# Mutational analysis of a nanobody designed against a class II glutamine amidotransferase

Target, a bacterial class II glutamine amidotransferase (possibly a single domain): MENHHPDAAGLKTLYKSLFASVAQMLNQYPGEYNFLLSNGQLLFAFTNHRQFMVMRGRSQMEGALFLTTLERGLSRDKWRRVAKATSRQGLLLAISGNDIILQEPL

Starting nanobody: QVQLQESGGGLVQAGGSLRLSCKASGIILSLYMVTWYRQAPGKERELVALITRSGYTSTVDSVKGRFTISRDNVQNTVYLEMNNLKPEDTAVYYCNALGFATGADYWGQGTQVTVSS

In silico complex, binder last:
Amino acid sequence: MENHHPDAAGLKTLYKSLFASVAQMLNQYPGEYNFLLSNGQLLFAFTNHRQFMVMRGRSQMEGALFLTTLERGLSRDKWRRVAKATSRQGLLLAISGNDIILQEPL
Amino acid sequence: QVQLQESGGGLVQAGGSLRLSCKASGIILSLYMVTWYRQAPGKERELVALITRSGYTSTVDSVKGRFTISRDNVQNTVYLEMNNLKPEDTAVYYCNALGFATGADYWGQGTQVTVSS
């Protein structure tokens, strides 16, 4: 299955609309957030107080992307932290198919 | 006040290379999505390349493989490295910084790139 990254115009649109709206919500309503959002083409995951952890599936789940914010108790040889640690304002991930294609701090 | 200053433009022969710079003062440029646009005489301004806060980059098909956008956070500068330039790349090149936390939308004054055949 081929994943499609947004082109430059698509990224500009995401930045102006979705990313800006999330940032404005966090500024207006401070708090701890951990949520998923879909725009029908991409899945977005956000946290401002936890660490995203990822694992690739094997065997019957080969290639699947597993994503959690539960860090405690995970096997270190299977699970890894998403490369950029969550900032105070949070981290937004964009997921296409089985791949994290964007990691944007707020 | 906030300033974006483009530099590095000039006259170059087809097939040549230039590196444009967009240096910011008054903001931390790495907190912005930075976009290079260009506008040729008599044409609409068009998006060329962008770099997001996380460092993800994208370029339009017409310059893919020839132009590379990059960022130097220490210098507070974003670059557009242009290789294998063609006469149709002739334009004024602008940088734009978009900040969603503040709603800011800053533009530089532009730098002329002229590619002779």

The site comprises a helical stretch of the target, including Ala8, Leu11, Lys12, Tyr15, Lys16 and Phe19, and its C-terminal strand. The starting nanobody meets the helical stretch with all three complementarity-determining regions (CDRs) and part of its framework, while CDR2 and CDR3 also reach the strand. Residues are numbered sequentially along each chain, without an antibody scheme, and all mutations are in the nanobody.

All structures and outcomes come from computational prediction, and none has been measured experimentally. Each design is made from, and compared with, the best one so far, called the template.

## Design 1

Arginine 53 changes to tyrosine and serine 58 to asparagine, both in CDR2. Arg53 lies against target Tyr15 and hydrogen-bonds to the Pro105 backbone, while Ser58 touches target Ala8 and bonds to its backbone. The design is predicted to bind worse and is dropped. No reliable pose emerges, so the loss of either backbone bond is only a possible cause.

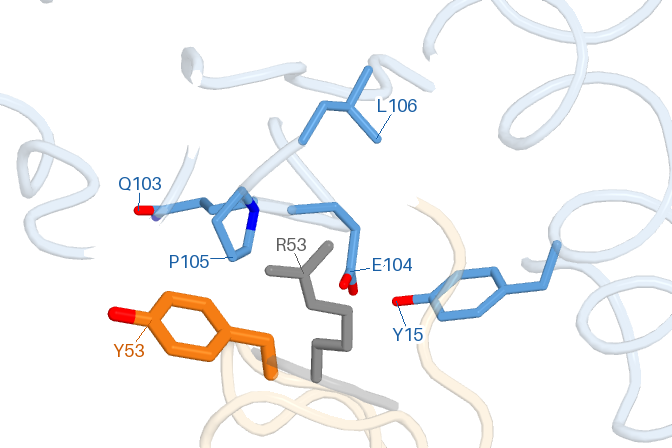
Arginine 53 (gray) to tyrosine (orange), with target Tyr15 and Gln103 to Leu106 in blue. Here and below, any dashes link polar atoms that lie close in one sampled model; a bond that most other predictions lack is treated as absent in the text.

## Design 2

Arginine 53 changes to lysine, and leucine 98 in CDR3 to phenylalanine. Arg53 contacts target Tyr15 and Pro105, and Leu98 rests on target Lys12, Tyr15 and Lys16. Predicted binding is better, and this becomes the template. Lys53 only grazes target Glu104 and Pro105, Phe98 rests on target Lys16, and nanobody Phe100 loses target Ala23. These sparser contacts do not explain the gain, and neither mutation can be credited alone.

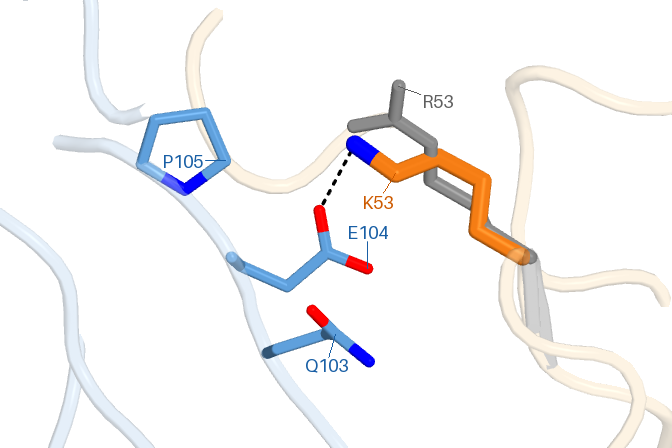
Arginine 53 to lysine near target Gln103, Glu104 and Pro105, with the old nanobody superposed on the new pose.

## Design 3

Tyrosine 56 to glycine removes a CDR2 side chain that leans on target Leu11. This design is predicted to bind far worse. It cannot be placed with confidence, but the ring probably supplies useful hydrophobic contact, and glycine may also loosen the loop.

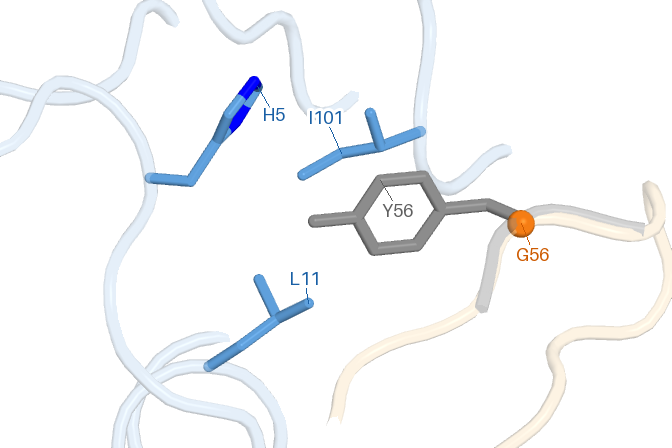
Tyrosine 56 to glycine, superposed on the template pose, with target His5, Leu11 and Ile101.

## Design 4

The mutations are lysine 53 back to arginine, serine 54 to isoleucine, and alanine 101 to leucine. In CDR2, Lys53 brushes target Glu104 and Pro105, and Ser54 brushes target Gln103; Ala101 in CDR3 has no consistent partner. The combination is predicted to bind far better and becomes the template.

Arg53 now forms a salt bridge with target Glu104 and a hydrogen bond to the Gln103 backbone. Ile54 lies along the target strand from Ile100 to Gln103, and Leu101 reaches target Leu106, although nanobody Ser58 loses its bond to target Ala8. A closer fit to this largely hydrophobic strand plausibly explains the gain, but each mutation's share is unknown.

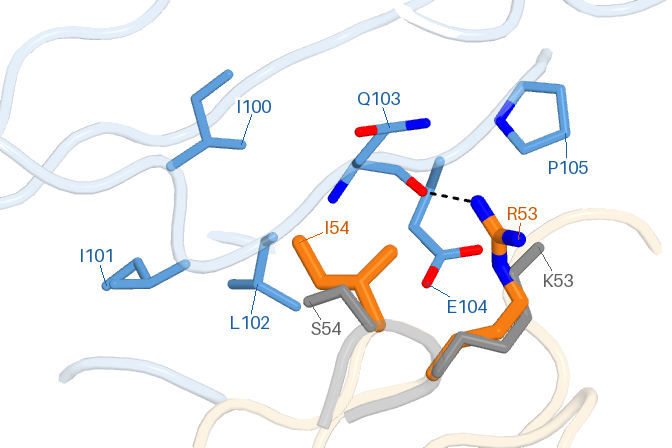
Serine 54 to isoleucine and lysine 53 to arginine, with target Ile100 to Pro105.

## Design 5

Serine 58 changes to glutamine, phenylalanine 98 to leucine, and phenylalanine 100 to tyrosine. Ser58 touches target Ala8 and bonds to the Pro6 backbone. Phe98 meets target Lys16, and Phe100 sits among target Tyr15, Lys16, Phe19 and Glu104. Binding is predicted to be far worse, and no dependable pose results. Glutamine may be too long, or the tyrosine hydroxyl costly to bury, but these effects cannot be separated from the loss of Phe98.

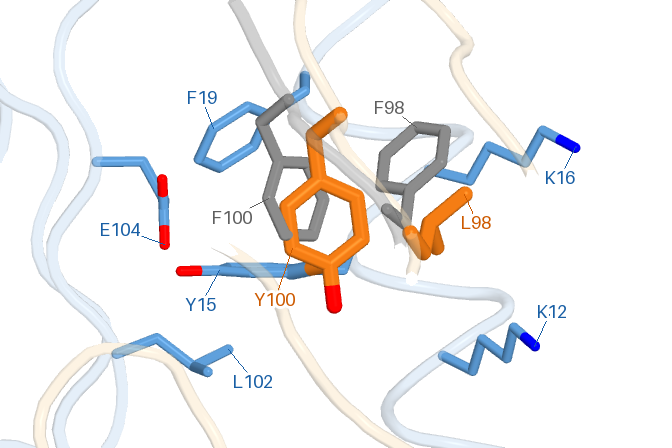
Phenylalanine 100 to tyrosine and phenylalanine 98 to leucine, with target Lys12, Tyr15, Lys16 and Phe19.

## Design 6

Threonine 35 to asparagine replaces a CDR1 residue that hydrogen-bonds to target Lys12. The result is far worse predicted binding. The nanobody shifts, Asn35 touches target Ala8 instead, and nanobody Met33 and Tyr37 also lose hold of Lys12. Although asparagine is polar, it apparently cannot reproduce the geometry of the threonine hydroxyl.

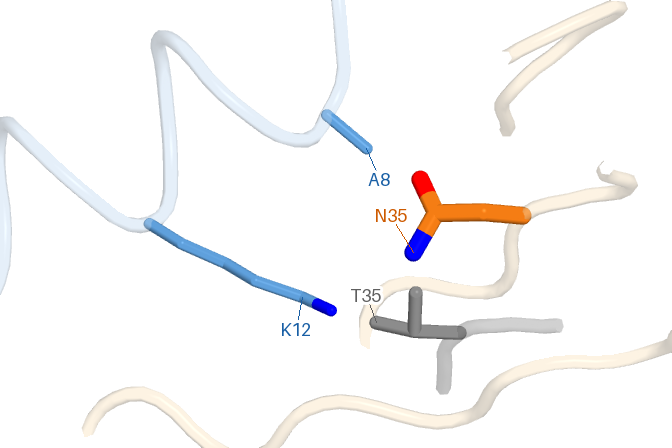
Threonine 35 to asparagine, with target Ala8 and Lys12.

## Design 7

Methionine 33 in CDR1 changes to arginine, and tyrosine 56 to phenylalanine. Met33 touches target Lys12 and Leu102, and Tyr56 covers target Leu11 and Ile101. The pair is predicted to bind far worse, leaving the pose uncertain. Repulsion between Arg33 and target Lys12 is plausible, though losing the tyrosine hydroxyl could also matter.

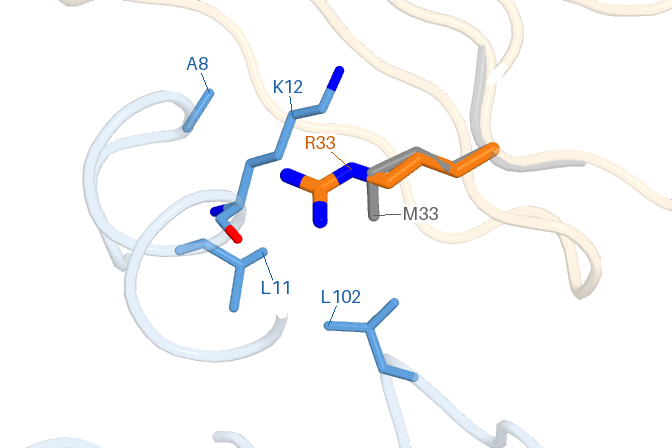
Methionine 33 to arginine, superposed on the template pose, with target Ala8, Leu11, Lys12 and Leu102.

## Design 8

Threonine 52 in CDR2 changes to asparagine, and phenylalanine 100 to tyrosine. Thr52 bonds to the backbone of target Ile101 and touches Leu102, while Phe100 contacts target Tyr15, Lys16, Phe19 and Glu104. Predicted binding is far worse, with no trustworthy pose. Tyr100 is shared with design 5, which casts suspicion on its hydroxyl, but Asn52 could equally disturb the bond to the strand.

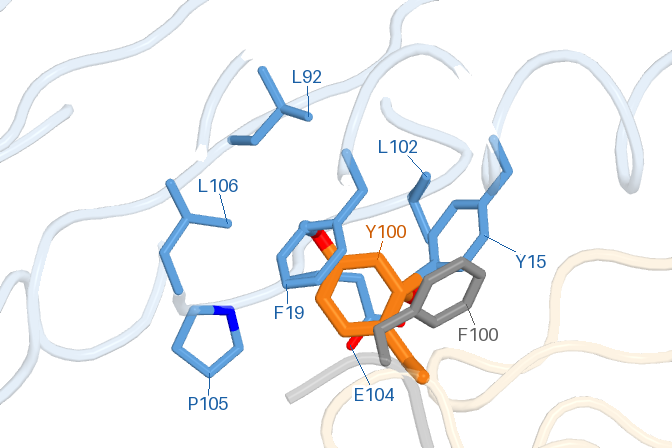
Phenylalanine 100 to tyrosine, with target Tyr15, Phe19, Leu102 and Glu104.

## Design 9

Methionine 33 to glutamate replaces the side chain lying against target Lys12 and Leu102. The design is predicted to bind better and is carried forward as the template.

Glu33 forms a salt bridge with target Lys12 and both touches and hydrogen-bonds to target Tyr15. Nanobody Ser58 and Thr59 gain bonds to the backbone of target Ala8, and nanobody Leu50 reaches Lys12. Nanobody Tyr37 and Asn96 give up their bonds to that lysine, and Thr52 parts from target Leu102. Pairing the lysine with a negative charge probably outweighs these losses.

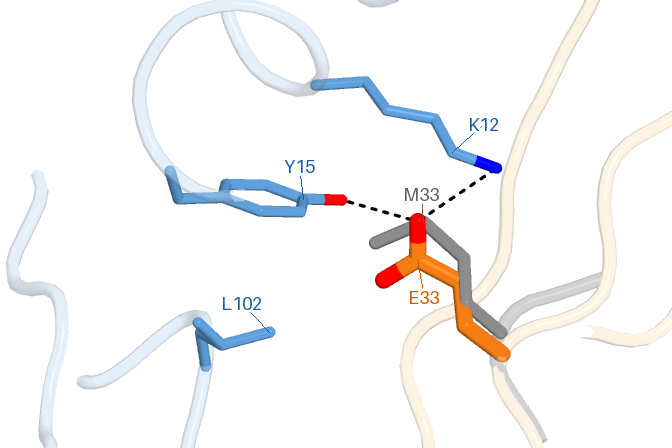
Methionine 33 to glutamate, with target Lys12, Tyr15 and Leu102.

## Design 10

The mutations are threonine 35 to valine, isoleucine 54 to leucine, and phenylalanine 98 to tyrosine. Thr35 bonds to target Lys12, Ile54 lines target Ile100 to Gln103, and Phe98 meets target Lys16. Far worse binding is predicted, and the pose is unresolved. Valine resembles threonine in shape but lacks its hydroxyl, a likely cost, although the other mutations may contribute.

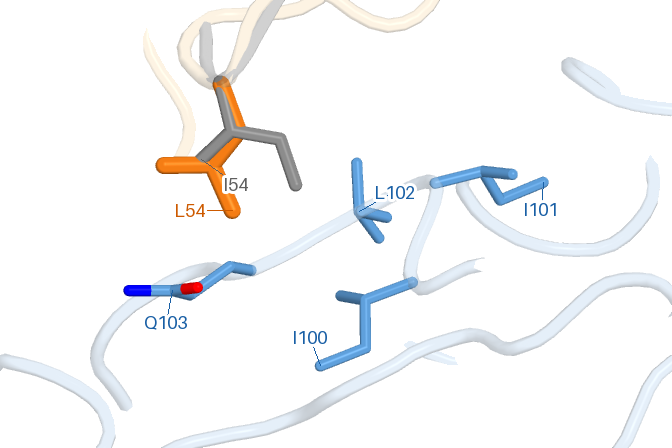
Isoleucine 54 to leucine, superposed on the template pose, with target Ile100 to Gln103.

## Design 11

Glutamate 33 to glycine removes the side chain that engages target Lys12 and Tyr15. The nanobody is predicted to bind far worse. It has no well-defined placement, and since glycine can supply neither the salt bridge nor the side-chain hydrogen bond, their loss is the likely reason.

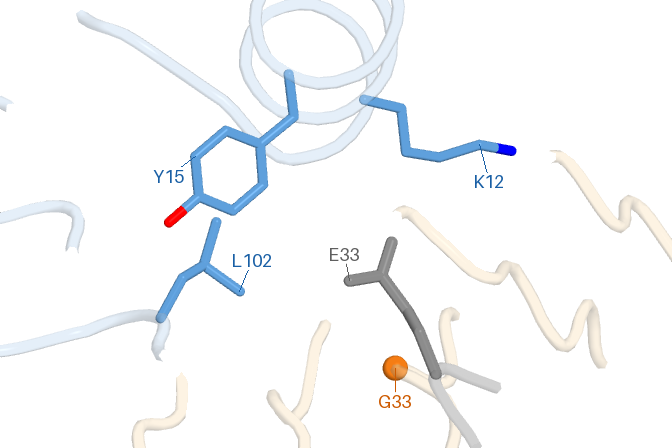
Glutamate 33 to glycine, with target Lys12, Tyr15 and Leu102.

## Design 12

Threonine 59 in CDR2 changes to serine, and phenylalanine 100 to tryptophan. Thr59 makes a backbone-to-backbone hydrogen bond with target Ala8, and Phe100 contacts target Tyr15, Lys16, Phe19, Leu102 and Glu104. This design is predicted to bind worse. Both new residues keep the same partners, so the contacts do not explain the decline; the larger ring may simply fit less well.

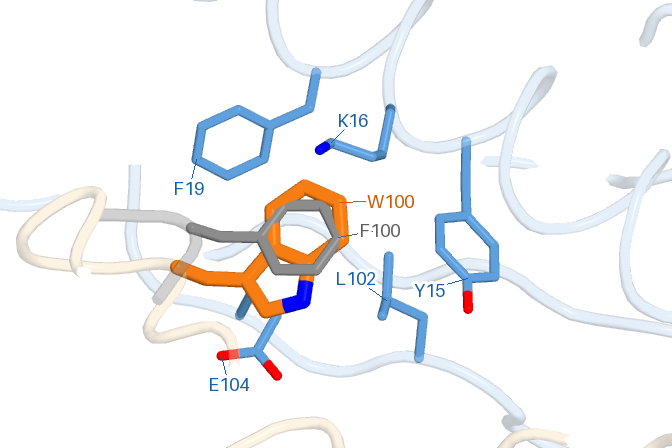
Phenylalanine 100 to tryptophan, with target Tyr15, Lys16, Phe19, Leu102 and Glu104.

## Design 13

Glutamate 33 to proline replaces the partner of target Lys12 and Tyr15. Binding is predicted to be far worse. Pro33 still touches Tyr15, but the salt bridge and hydrogen bond disappear, and nanobody framework residues Val60 and Asp61 lose target Asp7. As with glycine, the missing carboxylate is the probable cause, perhaps compounded by a change in backbone shape.

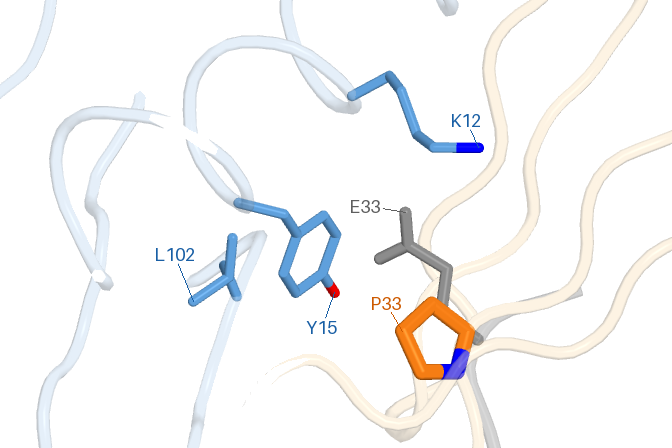
Glutamate 33 to proline, with target Lys12, Tyr15 and Leu102.

## Design 14

Threonine 35, hydrogen-bonded to target Lys12, changes to leucine. The design is predicted to bind far worse and yields no reliable complex. Leucine is larger and nonpolar, which together with the asparagine result suggests that this position needs a compact side chain bearing a hydroxyl.

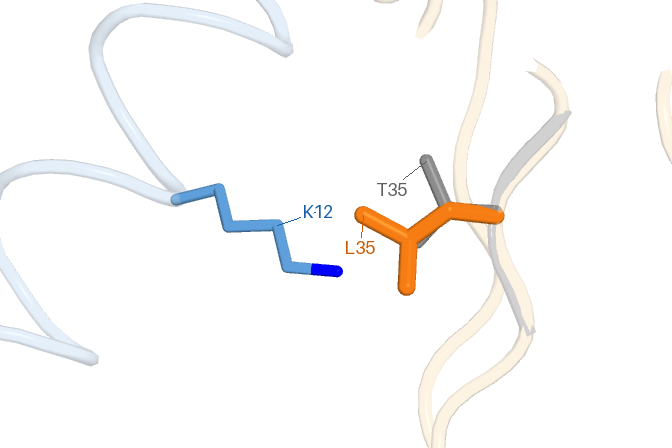
Threonine 35 to leucine, superposed on the template pose, with target Lys12.

## Design 15

The mutations are threonine 35 to proline, arginine 53 to tryptophan, and isoleucine 54 to tryptophan. Thr35 bonds to target Lys12, Arg53 engages target Gln103 and Glu104, and Ile54 lines the target strand. Predicted binding is far worse, and no pose can be assigned. The combination removes both a hydroxyl and a positive charge and may crowd the strand, any of which could be responsible.

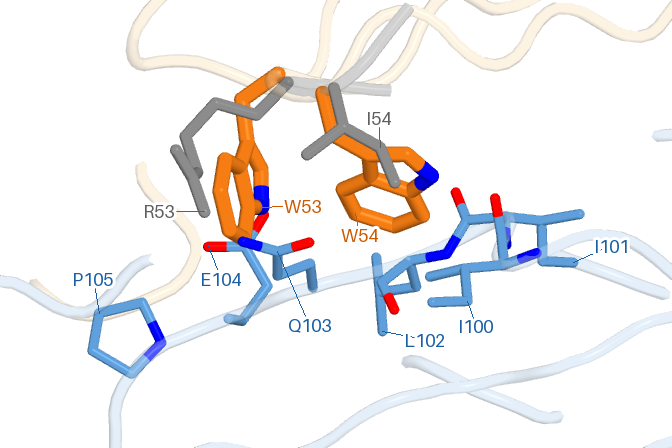
Isoleucine 54 and arginine 53 to tryptophan, superposed on the template pose, with target Ile100 to Pro105.

## Design 16

Serine 58 to phenylalanine replaces a residue that touches target Ala8 and bonds to its backbone. The prediction is for far worse binding, with an uncertain pose. The ring cannot make that bond and probably lacks room so near the target backbone, consistent with the larger replacements in designs 1 and 5.

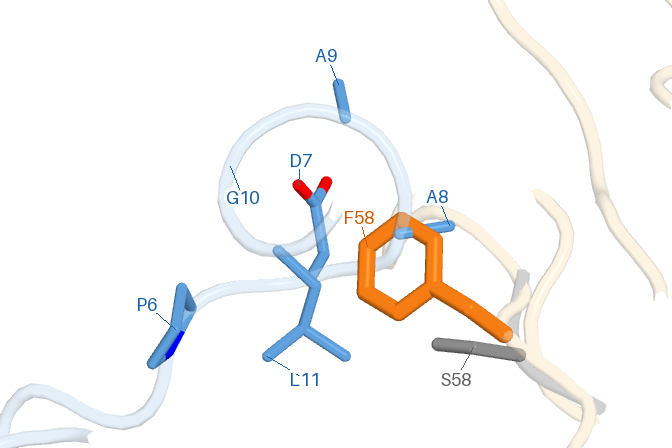
Serine 58 to phenylalanine, superposed on the template pose, with target Pro6 to Leu11.

## Design 17

Leucine 50 in CDR2 changes to isoleucine, phenylalanine 98 to aspartate, and phenylalanine 100 to methionine. Leu50 touches target Ala8 and Lys12, Phe98 meets target Lys16, and Phe100 spans target Tyr15, Lys16, Phe19, Leu102 and Glu104. The design is predicted to bind far worse.

Ile50 keeps the same partners and Asp98 forms salt bridges with target Lys12 and Lys16, but Met100 retains only target Tyr15 and Phe19. Nanobody Arg53 also loses its bond to target Gln103. The new charge pairs apparently do not compensate for the lost aromatic packing.

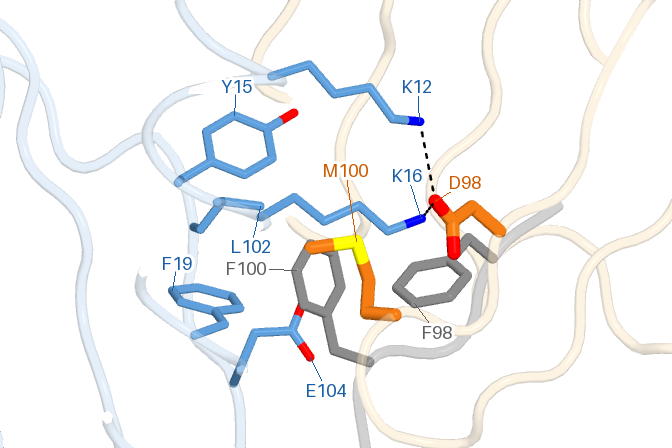
Phenylalanine 100 to methionine and phenylalanine 98 to aspartate, with target Lys12, Tyr15, Lys16 and Phe19.

## Final design and target preferences

Design 9 is the best overall and is predicted to bind far better than the start. It carries methionine 33 to glutamate, serine 54 to isoleucine, leucine 98 to phenylalanine, and alanine 101 to leucine.

Final nanobody: QVQLQESGGGLVQAGGSLRLSCKASGIILSLYEVTWYRQAPGKERELVALITRIGYTSTVDSVKGRFTISRDNVQNTVYLEMNNLKPEDTAVYYCNAFGFLTGADYWGQGTQVTVSS

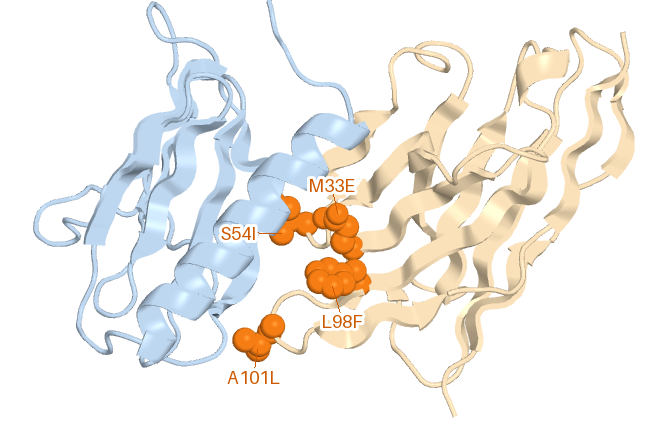
The final complex, with the target pale blue, the nanobody pale orange, and side chains that differ from the start as orange spheres.

At the target helix, the predictions favor precise polar partners for Lys12: glutamate at nanobody position 33 and threonine at 35. They also favor a small serine at 58 beside target Ala8, and the tyrosine ring at 56 over target Leu11. Single mutations support each of these preferences.

The other preferences rest on combined mutations and are less certain. Along the target strand, the predictions favor arginine at nanobody position 53 opposite target Glu104, threonine at 52 bonding to the backbone, and hydrophobic isoleucine at 54 and leucine at 101. Phenylalanine suits position 98, against target Lys16, and position 100, where it bridges helix and strand.

The predictions argue against removing the carboxylate at 33, replacing the threonine at 35, stripping the side chain from 56, or adding bulk at 58. More tentatively, they disfavor a positive charge at 33 and any of the tested substitutes for nanobody Phe100, even other aromatics.